# Antibody substitutions at the surface of a Lactobacillaceae acylphosphatase

A tryptophan on a helix is the most distinctive residue of this site on a Lactobacillaceae acylphosphatase. Aromatic and polar residues share its helix, with loops and a short strand nearby. The binder was an antibody Fv. All structures and binding effects described here were inferred by computation, and none was measured.

Target sequence: MLNYLILVSGRVQGVGFRYFTWQLAKDAGLMGTVRNLDDGRVEIVAQGPAKALRQFLFSIKAGPSPYAKVTKVQVKEQNLADFSSFEITN

Starting Fv: VH: EVQLVESGGGLVQPGGSLRLSCVASGFTLYKYQMNWVRQAPGKGLEWLSYIGLITGRTYYADSVKGRFTISRDNAKNSMYLQMNSLRAEDTAVYYCVRKGFPADSSNDLFEEPSWGQGTLVTVSS VL: DIVMTQSPLSLPVTPGEPASISCRSSQSVLKHGRNFLDWYLQKPGQSPQLLIYLASNRASGVPDRFSGSGSGTDFTLKISRVEAEDVGVYYCMQSLEPLTFGQGTRLEIK

Co-folded model of the target and the binder:
């Protein structure tokens, strides 16, 4: 079990990115959150098995929404947190 | 243009097997939840199975669990339904369905769900 | 599983008159401020066609005589003036978890 803070830059707001990420995370069995940041980035907190997170991160880097263009992805490992689901928080 | 084309339907005897195919174009299939839905003649719509994004986690309705297997081939941009131990009650039109993505309150595009035209499976002696 | 219940199951309507179809879910389909409830029309011999998504939004190409409303567990599809081309079976569907459908409402012209 790992926890990643993921910061996604590019054309990533208003293009279905959060809802596509939410669906991807649910289907992968990941817990955490996704939200838009005021600076135009998307913040993802994703927690789950290392294999599922690796595949999830690959899809995020490739642009999970067909309308998104991801230009940068920053990843930081965090301590495990208490999650019961994967949610969009704003 | 998003398109889903089902194939592989036909006439089969009870106890037999059949494999349905769904070929997708205009989108990358493994990036979406993909579903099989059927409709028996004169009846309503029944969800059967889905395969989830990326990891391909699978889910089945109780009516088909253990007999049907959903799978996909990412290189062919295709999804399949392997149907074994077929029964008369499995006679139906089978639809391939891409789940839509809802718009959020103001900022994301909605992607409408997409349905194929269906393929007929008839299970009869 | 979220059970979807439609009423009425049969709906004869005089052309030009309004029609209303109700859909109730066994659990709330409201999540993140959105109702995961869609309406479909299936015309004879055709695959289902999306009419309304997220309870109240008309799908592309759907006439404005169709409208959806409701939240949580109770939803309504309204047709302000029924036309002959509206004949078919109407289904509500929830999309929050594994897809489930109402029983269908057969709309017929009288």
């Amino acid at each position: 079990m790992l926890n990643y803070l993921i910061l996604v830059s590019g054309r990533v707001q208003g293009v279905g990115f959060r809802y596509f990420t939410w669906q991807l995370a649910k289907d992968a069995g990941l817990m955490g959150t996704v939200r838009n940041l005021d600076d135009g980035r998307v913040e993802i907190v994703a927690q789950g098995p290392a294999k599922a997170l690796r595949q999830f991160l690959f899809s995020i880097k490739a642009g999970p929404s067909p309308y998104a263009k991801v230009t940068k992805v920053q990843v930081k490992e965090q301590n495990l947190a208490d999650f019961s689901s994967f949610e969009i928080t704003n | 243009e998003v398109q889903l084309v089902e194939s592989g339907g036909g006439l089969v005897q009870p106890g037999g097997s059949l494999r349905l195919s769904c070929v997708a174009s205009g989108f990358t299939l493994y990036k979406y939840q993909m579903n099989w839905v059927r409709q028996a003649p004169g009846k309503g719509l029944e969800w059967l199975s889905y395969i989830g994004l990326i990891t391909g986690r699978t889910y089945y309705a109780d009516s088909v669990k253990g007999r049907f297997t959903i799978s996909r081939d990412n290189a062919k941009n295709s999804m399949y339904l392997q149907m074994n131990s077929l029964r008369a009650e499995d006679t139906a039109v089978y639809y391939c369905v891409r789940k839509g993505f809802p718009a959020d309150s103001s900022n994301d595009l909605f992607e409408e769900p997409s349905w194929g035209q269906g393929t007929l499976v008839t299970v009869s002696s | 599983d979220i059970v979807m219940t439609q009423s009425p199951l049969s709906l004869p309507v005089t052309p030009g008159e309004p029609a209303s179809i109700s859909c109730r879910s066994s659990q709330s389909v409201l999540k993140h401020g959105r109702n995961f409830l869609d309406w479909y029309l299936q015309k004879p011999g055709q695959s289902p066609q999306l009419l309304i998504y997220l309870a109240s939004n008309r799908a592309s190409g759907v006439p404005d005589r169709f409208s959806g409303s409701g939240s949580g567990t109770d939803f309504t599809l309204k047709i302000s003036r029924v036309e002959a081309e509206d004949v078919g079976v109407y289904y509500c569907m929830q999309s929050l978890e594994p897809l489930t459908f109402g029983q269908g409402t057969r709309l017929e012209i009288k």

Numbering runs sequentially along each chain, without a standard antibody scheme. Each design was built from and compared with the best one so far, called the working design.

In the starting model, light-chain Lys31, His32, Phe36 and Leu96 surrounded target Trp22. Heavy-chain CDR-H2 lay against the target helix near Leu24 and Asp27, while CDR-H3 covered target Tyr19 and Phe20 and reached the neighboring loops.

## 1. Heavy-chain Lys99Tyr

Heavy-chain Lys99Tyr, in CDR-H3, was computed to be unfavorable. The lysine had hydrogen-bonded to target Gln23, whereas the tyrosine design could not be placed reliably on the target. A rigid ring may be a poor replacement for a flexible donor here. The starting Fv remained the working design.

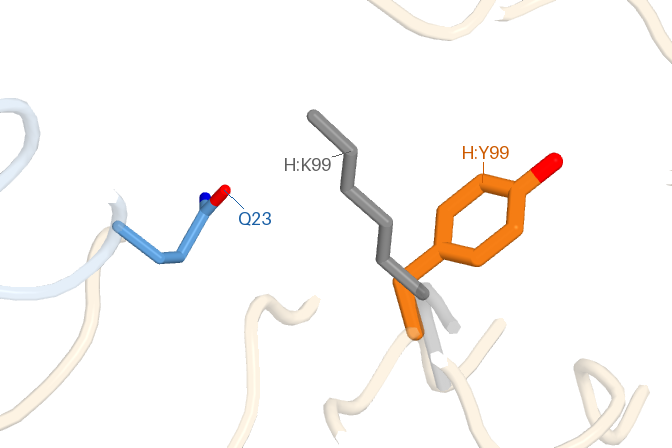
Heavy-chain Lys99Tyr near target Gln23, with the old side chain in gray, the new one in orange and target residues in blue. Each close-up shows one of several predicted models, with close polar atoms joined by dashes; some don't hold up in repeat predictions, and the text doesn't count them.

## 2. Heavy-chain Ala103Val

With heavy-chain Ala103Val in CDR-H3, predicted affinity rose. Alanine had only grazed target Tyr19, but valine rested against target Val15, probably supplying useful nonpolar contact with that loop.

Elsewhere in the heavy chain, Arg57 gained a hydrogen bond to the target Asp27 backbone and Phe101 reached target Pro66. Leu53 lost its links to target Gln23 and Asp27, and Asp108 left target Gly14. This became the working design.

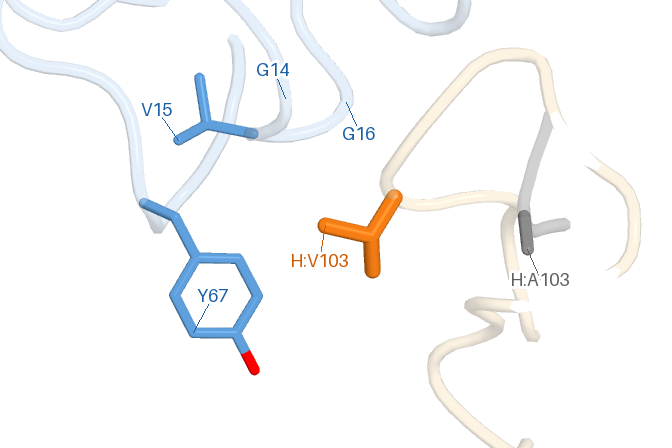
Heavy-chain Ala103Val near target Gly14, Val15, Gly16 and Tyr67, with the old binder laid onto the new pose.

## 3. Heavy-chain Val103Leu

Heavy-chain Val103Leu left predicted affinity about the same. Leucine exchanged the target Val15 contact for one with Tyr67 and made a backbone-to-backbone hydrogen bond with target Gly16. Heavy-chain Arg57 lost its hydrogen bond, and light-chain His32 lost packing against target Glu87. Gains and losses may have balanced, and valine stayed.

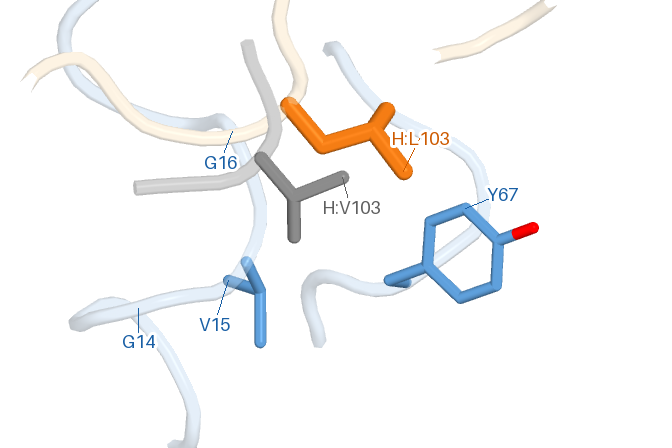
Heavy-chain Val103Leu beside target Gly14, Val15, Gly16 and Tyr67.

## 4. Heavy-chain Leu53Tyr and light-chain Leu96Val

Combining heavy-chain Leu53Tyr in CDR-H2 with light-chain Leu96Val in CDR-L3 gave a poorer predicted binder. The heavy-chain leucine had touched target Phe20 and Leu24, and the light-chain leucine target Trp22. No dependable bound structure emerged for the pair. One nonpolar contact had been given a hydroxyl and the other shortened, so either could have been responsible. Neither was kept.

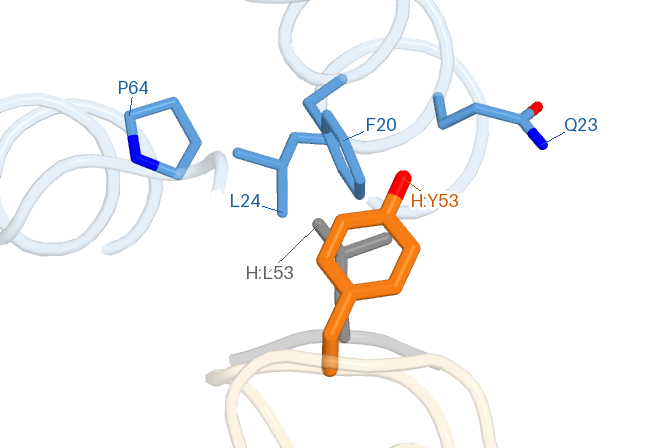
Heavy-chain Leu53Tyr near target Phe20, Gln23, Leu24 and Pro64.

## 5. Heavy-chain Gly52Lys

The heavy-chain Gly52Lys design was predicted to bind more weakly. This CDR-H2 glycine had made marginal contact with target Asp27, and with lysine the binding arrangement was too uncertain to interpret. Despite the nearby negative charge, the loop may need glycine's small size or backbone freedom. Glycine was retained.

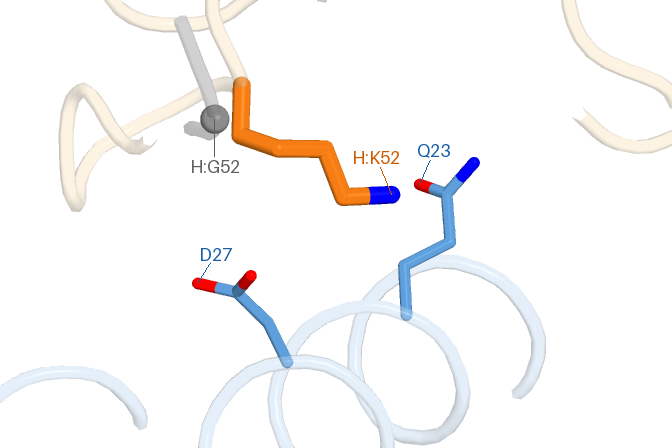
Heavy-chain Gly52Lys near target Gln23 and Asp27.

## 6. Heavy-chain Arg57Asn

Heavy-chain Arg57Asn, also in CDR-H2, was computed to be roughly neutral. Asparagine preserved the hydrogen bond to the target Asp27 backbone but lacked arginine's packing there, and heavy-chain Phe101 lost target Pro66. A neutral donor apparently served about as well as a charged one. The working design was unchanged.

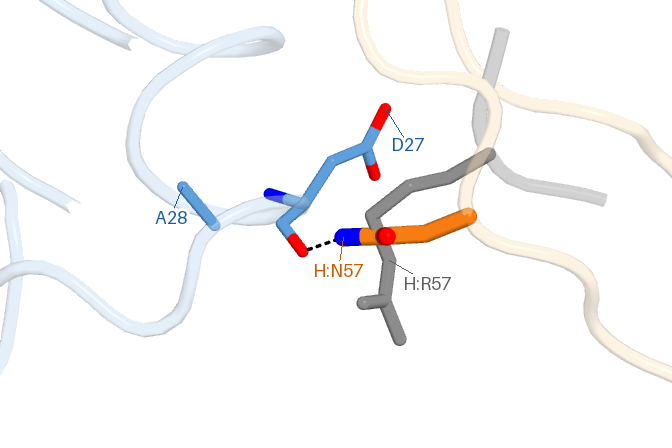
Heavy-chain Arg57Asn beside target Asp27 and Ala28.

## 7. Heavy-chain Leu53Phe

The modelled interaction hardly changed with heavy-chain Leu53Phe. Phenylalanine kept leucine's contacts with target Phe20 and Leu24 and added Gln23 and Pro64. The patch could therefore accommodate a ring, which argues against bulk alone at this position explaining design 4. Broader contact brought no clear advantage, so leucine stayed.

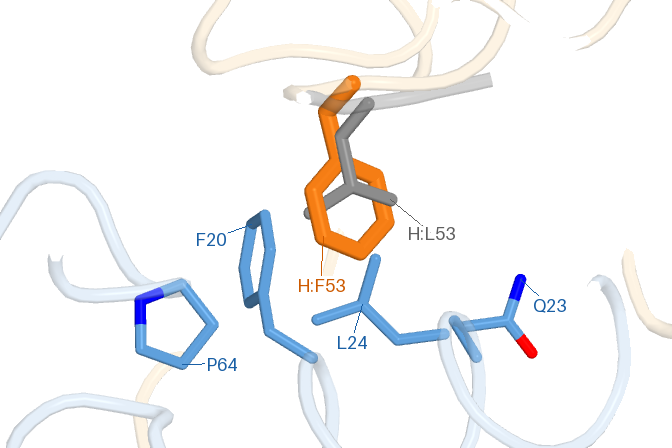
Heavy-chain Leu53Phe among target Phe20, Gln23, Leu24 and Pro64.

## 8. Heavy-chain Leu109Arg

Heavy-chain Leu109Arg, in CDR-H3, made the modelled interaction stronger. Leucine had no persistent target contact in the working design, and arginine merely brushed target Gly14, while light-chain His32 lost packing against target Glu87. These contacts do not explain the gain, though a polar side chain may suit a position with little to bury. Arginine was carried forward.

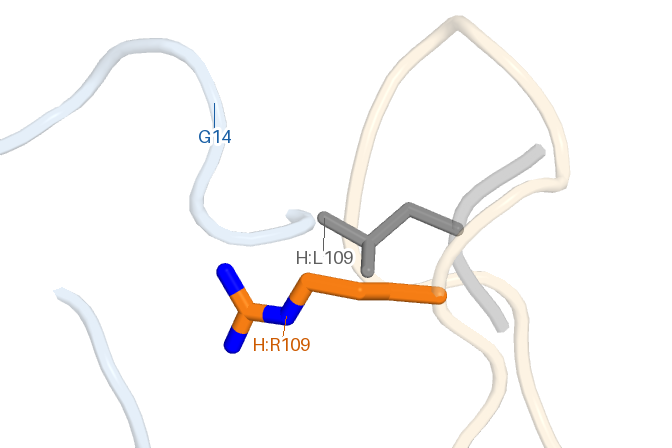
Heavy-chain Leu109Arg near target Gly14.

## 9. Heavy-chain Phe101Ile and light-chain Lys31Leu

Predicted affinity fell with heavy-chain Phe101Ile in CDR-H3 and light-chain Lys31Leu in CDR-L1. Phenylalanine had spanned target Tyr19, Phe20 and Tyr67, whereas isoleucine met Phe20 and Pro66. The new leucine kept target Trp22 and added Tyr19 and Ile88, but could not form lysine's salt bridge to Glu87.

Light-chain His32 also lost its target Trp22 contact and Glu87 hydrogen bond, and heavy-chain Leu53 lost target Leu24. Reduced aromatic packing and lost polar pairing were both plausible causes. The pair was dropped.

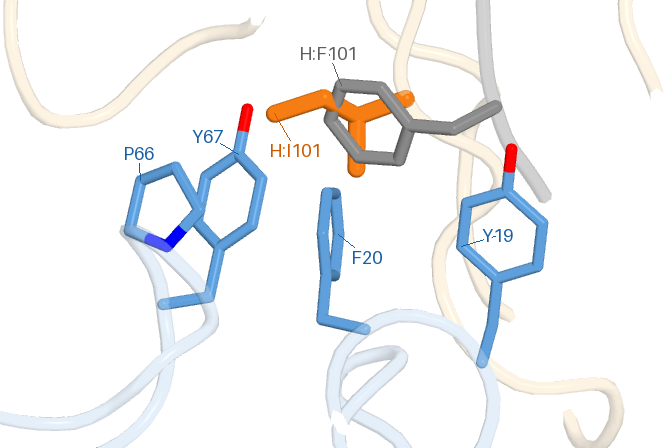
Heavy-chain Phe101Ile among target Tyr19, Phe20, Pro66 and Tyr67.

## 10. Heavy-chain Lys31Tyr and Arg57Lys

The design carrying heavy-chain Lys31Tyr and Arg57Lys was predicted to bind more tightly. In CDR-H1, Lys31 had only skimmed target Phe20 and Pro64, but tyrosine lay along Pro64, Ser65 and Pro66. Aromatic faces often pair well with proline rings. Heavy-chain Lys57 kept the hydrogen bond to the target Asp27 backbone and added packing there.

Heavy-chain Leu53 also regained target Gln23, and heavy-chain Ile54 reached target Pro64. Neither substitution was tested alone, so credit could not be divided. Both entered the working design.

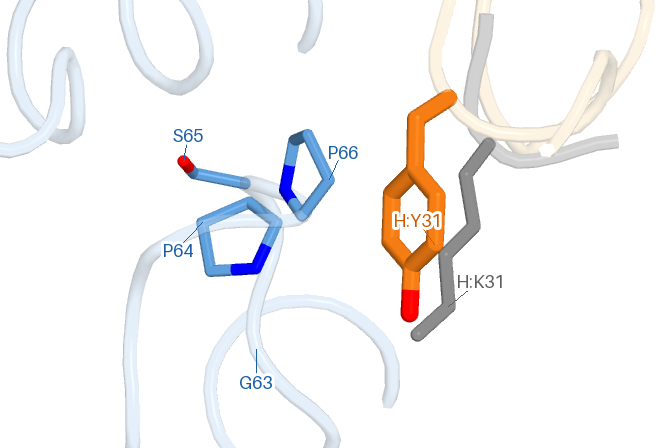
Heavy-chain Lys31Tyr beside target Gly63, Pro64, Ser65 and Pro66.

## 11. Light-chain Phe36Pro and Leu96Ile

Light-chain Phe36Pro in CDR-L1 together with Leu96Ile in CDR-L3 weakened the modelled interaction. Both original residues had leaned on target Trp22, and Leu96 had also made a backbone hydrogen bond to target Lys26. Neither replacement held a stable target contact. Heavy-chain Val103 picked up target Tyr67, but this apparently could not offset the losses around the tryptophan. Both originals stayed.

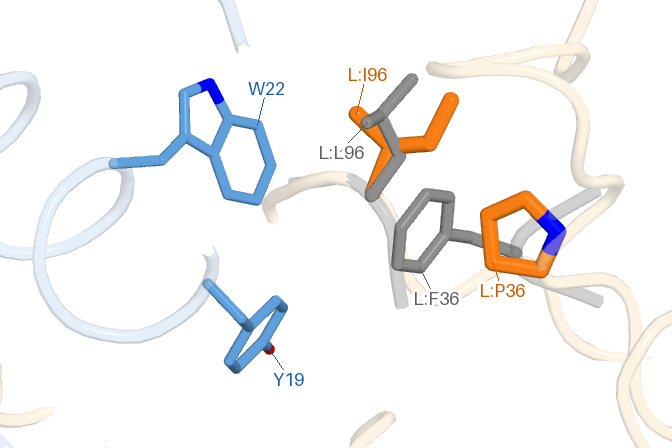
Light-chain Phe36Pro and Leu96Ile near target Tyr19 and Trp22.

## 12. Heavy-chain Phe101Ile and light-chain Leu96Lys

Heavy-chain Phe101Ile paired with light-chain Leu96Lys was computed to be unfavorable. Isoleucine retained target Tyr19 and Phe20 but lost Tyr67. Lysine gave up target Trp22 and the hydrogen bond to target Lys26, only grazing that like-charged residue. Heavy-chain Leu53 lost target Leu24.

New polar links formed from heavy-chain Tyr50, Gly100 and Asp108 to target Asp27, Tyr19 and Arg18, respectively. They seemingly did not compensate for the lost packing, and the pair was set aside.

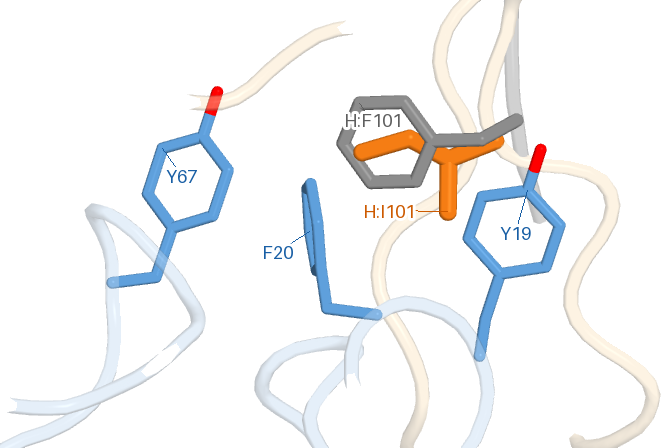
Heavy-chain Phe101Ile beside target Tyr19, Phe20 and Tyr67.

## 13. Heavy-chain Tyr32Leu

Heavy-chain Tyr32Leu, in CDR-H1, produced a poorer predicted binder. Tyrosine had rested on target Pro66 and hydrogen-bonded to Tyr67, while leucine contacted target Phe20 instead. Contact with target Tyr67 was lost by heavy-chain Glu111 and gained by heavy-chain Val103. Tyrosine's ring and hydroxyl probably suited this loop better, and it was retained.

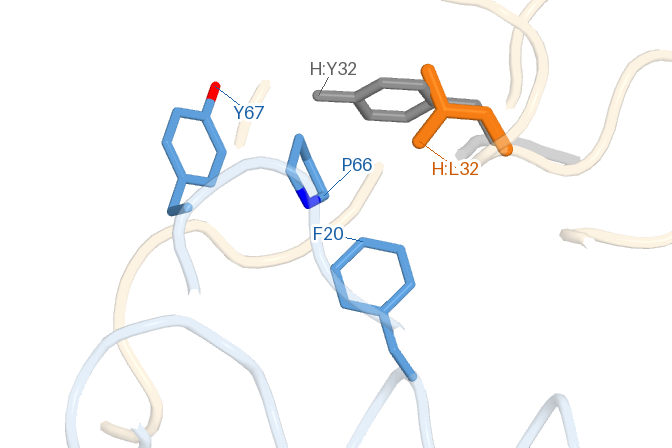
Heavy-chain Tyr32Leu near target Phe20, Pro66 and Tyr67.

## 14. Light-chain Lys31Arg

Predicted affinity was essentially unchanged by light-chain Lys31Arg. Both residues lay against target Trp22 and formed a salt bridge with target Glu87. Each offers a long aliphatic stem ending in a positive charge, which probably explains their equivalence. The working design kept lysine.

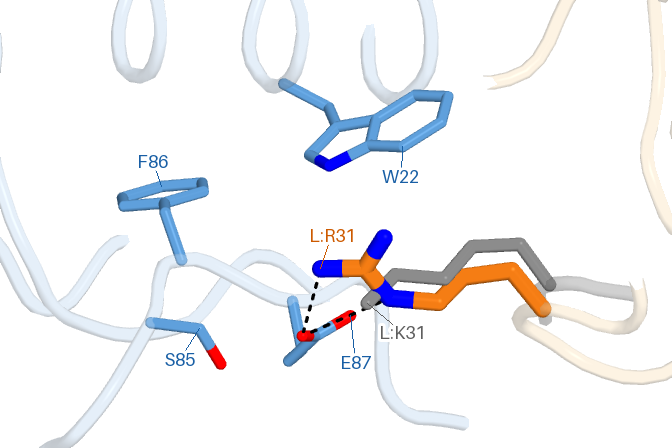
Light-chain Lys31Arg beside target Trp22, Ser85, Phe86 and Glu87.

## 15. Heavy-chain Tyr50Glu and light-chain Lys31Arg

Heavy-chain Tyr50Glu in CDR-H2, combined with light-chain Lys31Arg, gave a better predicted binder. Arginine again preserved the contacts with target Trp22 and Glu87. Tyrosine had scarcely reached target Asp27, and glutamate made no lasting target contact. Heavy-chain Gln33, however, now hydrogen-bonded to target Tyr19 and Gln23 and nestled against the latter.

Since arginine alone had been neutral, the gain pointed to Tyr50Glu, at least in this pairing. Removing the ring may have let Gln33 settle against the helix. Both substitutions were carried forward.

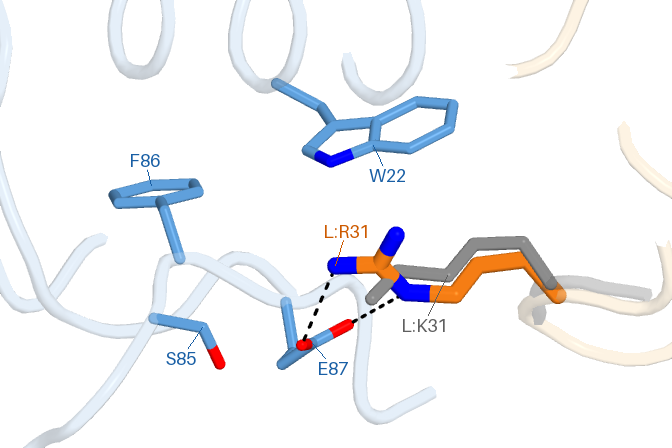
Light-chain Lys31Arg near target Trp22, Ser85, Phe86 and Glu87.

## 16. Heavy-chain Thr28Ile and Tyr32Leu

With heavy-chain Thr28Ile and Tyr32Leu in CDR-H1, the Fv was predicted to bind more weakly. Neither residue at position 28 engaged the target consistently. Leucine at 32 again traded target Pro66 for Phe20, and heavy-chain Ile54 gained target Ser59. The resemblance to design 13 made the lost tyrosine the likelier cause. Neither was adopted.

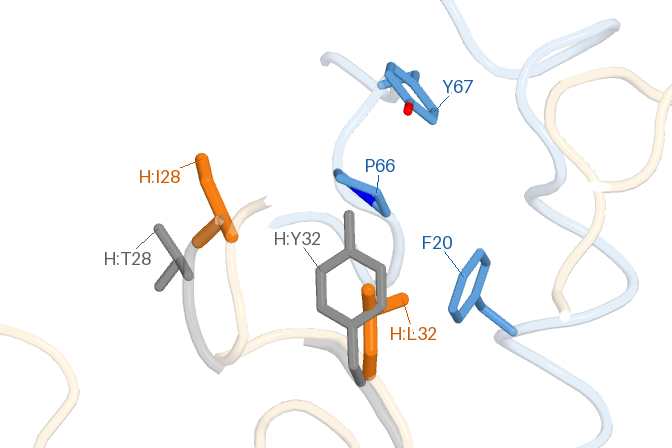
Heavy-chain Thr28Ile and Tyr32Leu, shown with target Phe20, Pro66 and Tyr67.

## 17. Heavy-chain Ser106Asp

Heavy-chain Ser106Asp, in CDR-H3, lowered predicted affinity. Neither serine nor aspartate maintained a target contact, and no salt bridge to target Arg18 appeared. The contacts leave the result unexplained, although extra charge might have disturbed an already acidic loop. Serine stayed.

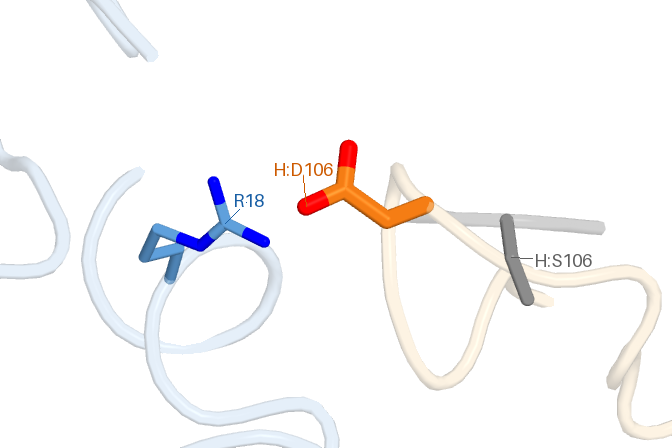
Heavy-chain Ser106Asp, shown with target Arg18.

## The final design and what this target favors

Design 15 was the best overall and a far better predicted binder than the start, with moderate confidence in its modelled interface. It carried heavy-chain Lys31Tyr, Tyr50Glu, Arg57Lys, Ala103Val and Leu109Arg, plus light-chain Lys31Arg.

Final Fv: VH: EVQLVESGGGLVQPGGSLRLSCVASGFTLYYYQMNWVRQAPGKGLEWLSEIGLITGKTYYADSVKGRFTISRDNAKNSMYLQMNSLRAEDTAVYYCVRKGFPVDSSNDRFEEPSWGQGTLVTVSS VL: DIVMTQSPLSLPVTPGEPASISCRSSQSVLRHGRNFLDWYLQKPGQSPQLLIYLASNRASGVPDRFSGSGSGTDFTLKISRVEAEDVGVYYCMQSLEPLTFGQGTRLEIK

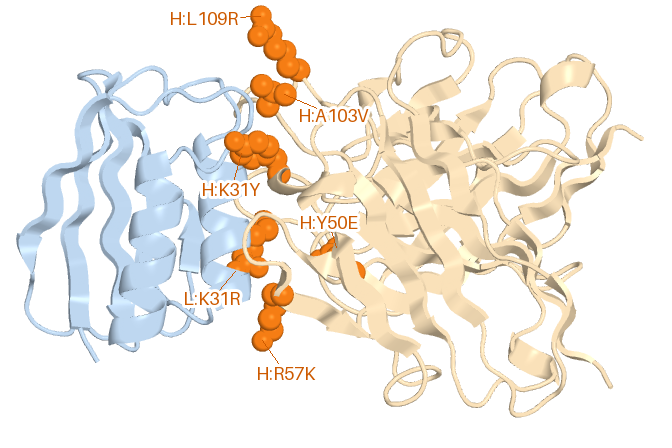
The final complex, with the target in pale blue, the binder in pale orange and side chains that differ from the start as orange spheres.

Around target Trp22, the predictions favored keeping light-chain Phe36 and Leu96 for packing, with lysine or arginine at light-chain 31 to reach target Glu87. Light-chain His32 added hydrogen bonds to target Glu87 and the Ile88 backbone.

In the heavy chain, they favored aromatic residues: Phe101 against target Tyr19, Phe20 and Tyr67, and Tyr31 and Tyr32 along the target loop containing Pro66. Valine or leucine suited position 103, and leucine or phenylalanine suited position 53. Position 57 accepted several hydrogen-bond donors near target Asp27. Glu50 and Arg109 were favored despite little direct contact, the former perhaps by helping Gln33 bond to target Tyr19 and Gln23.

The predictions argued against heavy-chain tyrosine at 99, lysine at 52, leucine at 32 and aspartate at 106. Designs that replaced heavy-chain Phe101, stripped packing from target Trp22 or removed the salt bridge to target Glu87 were also poorer predicted binders, though that evidence came only from paired substitutions.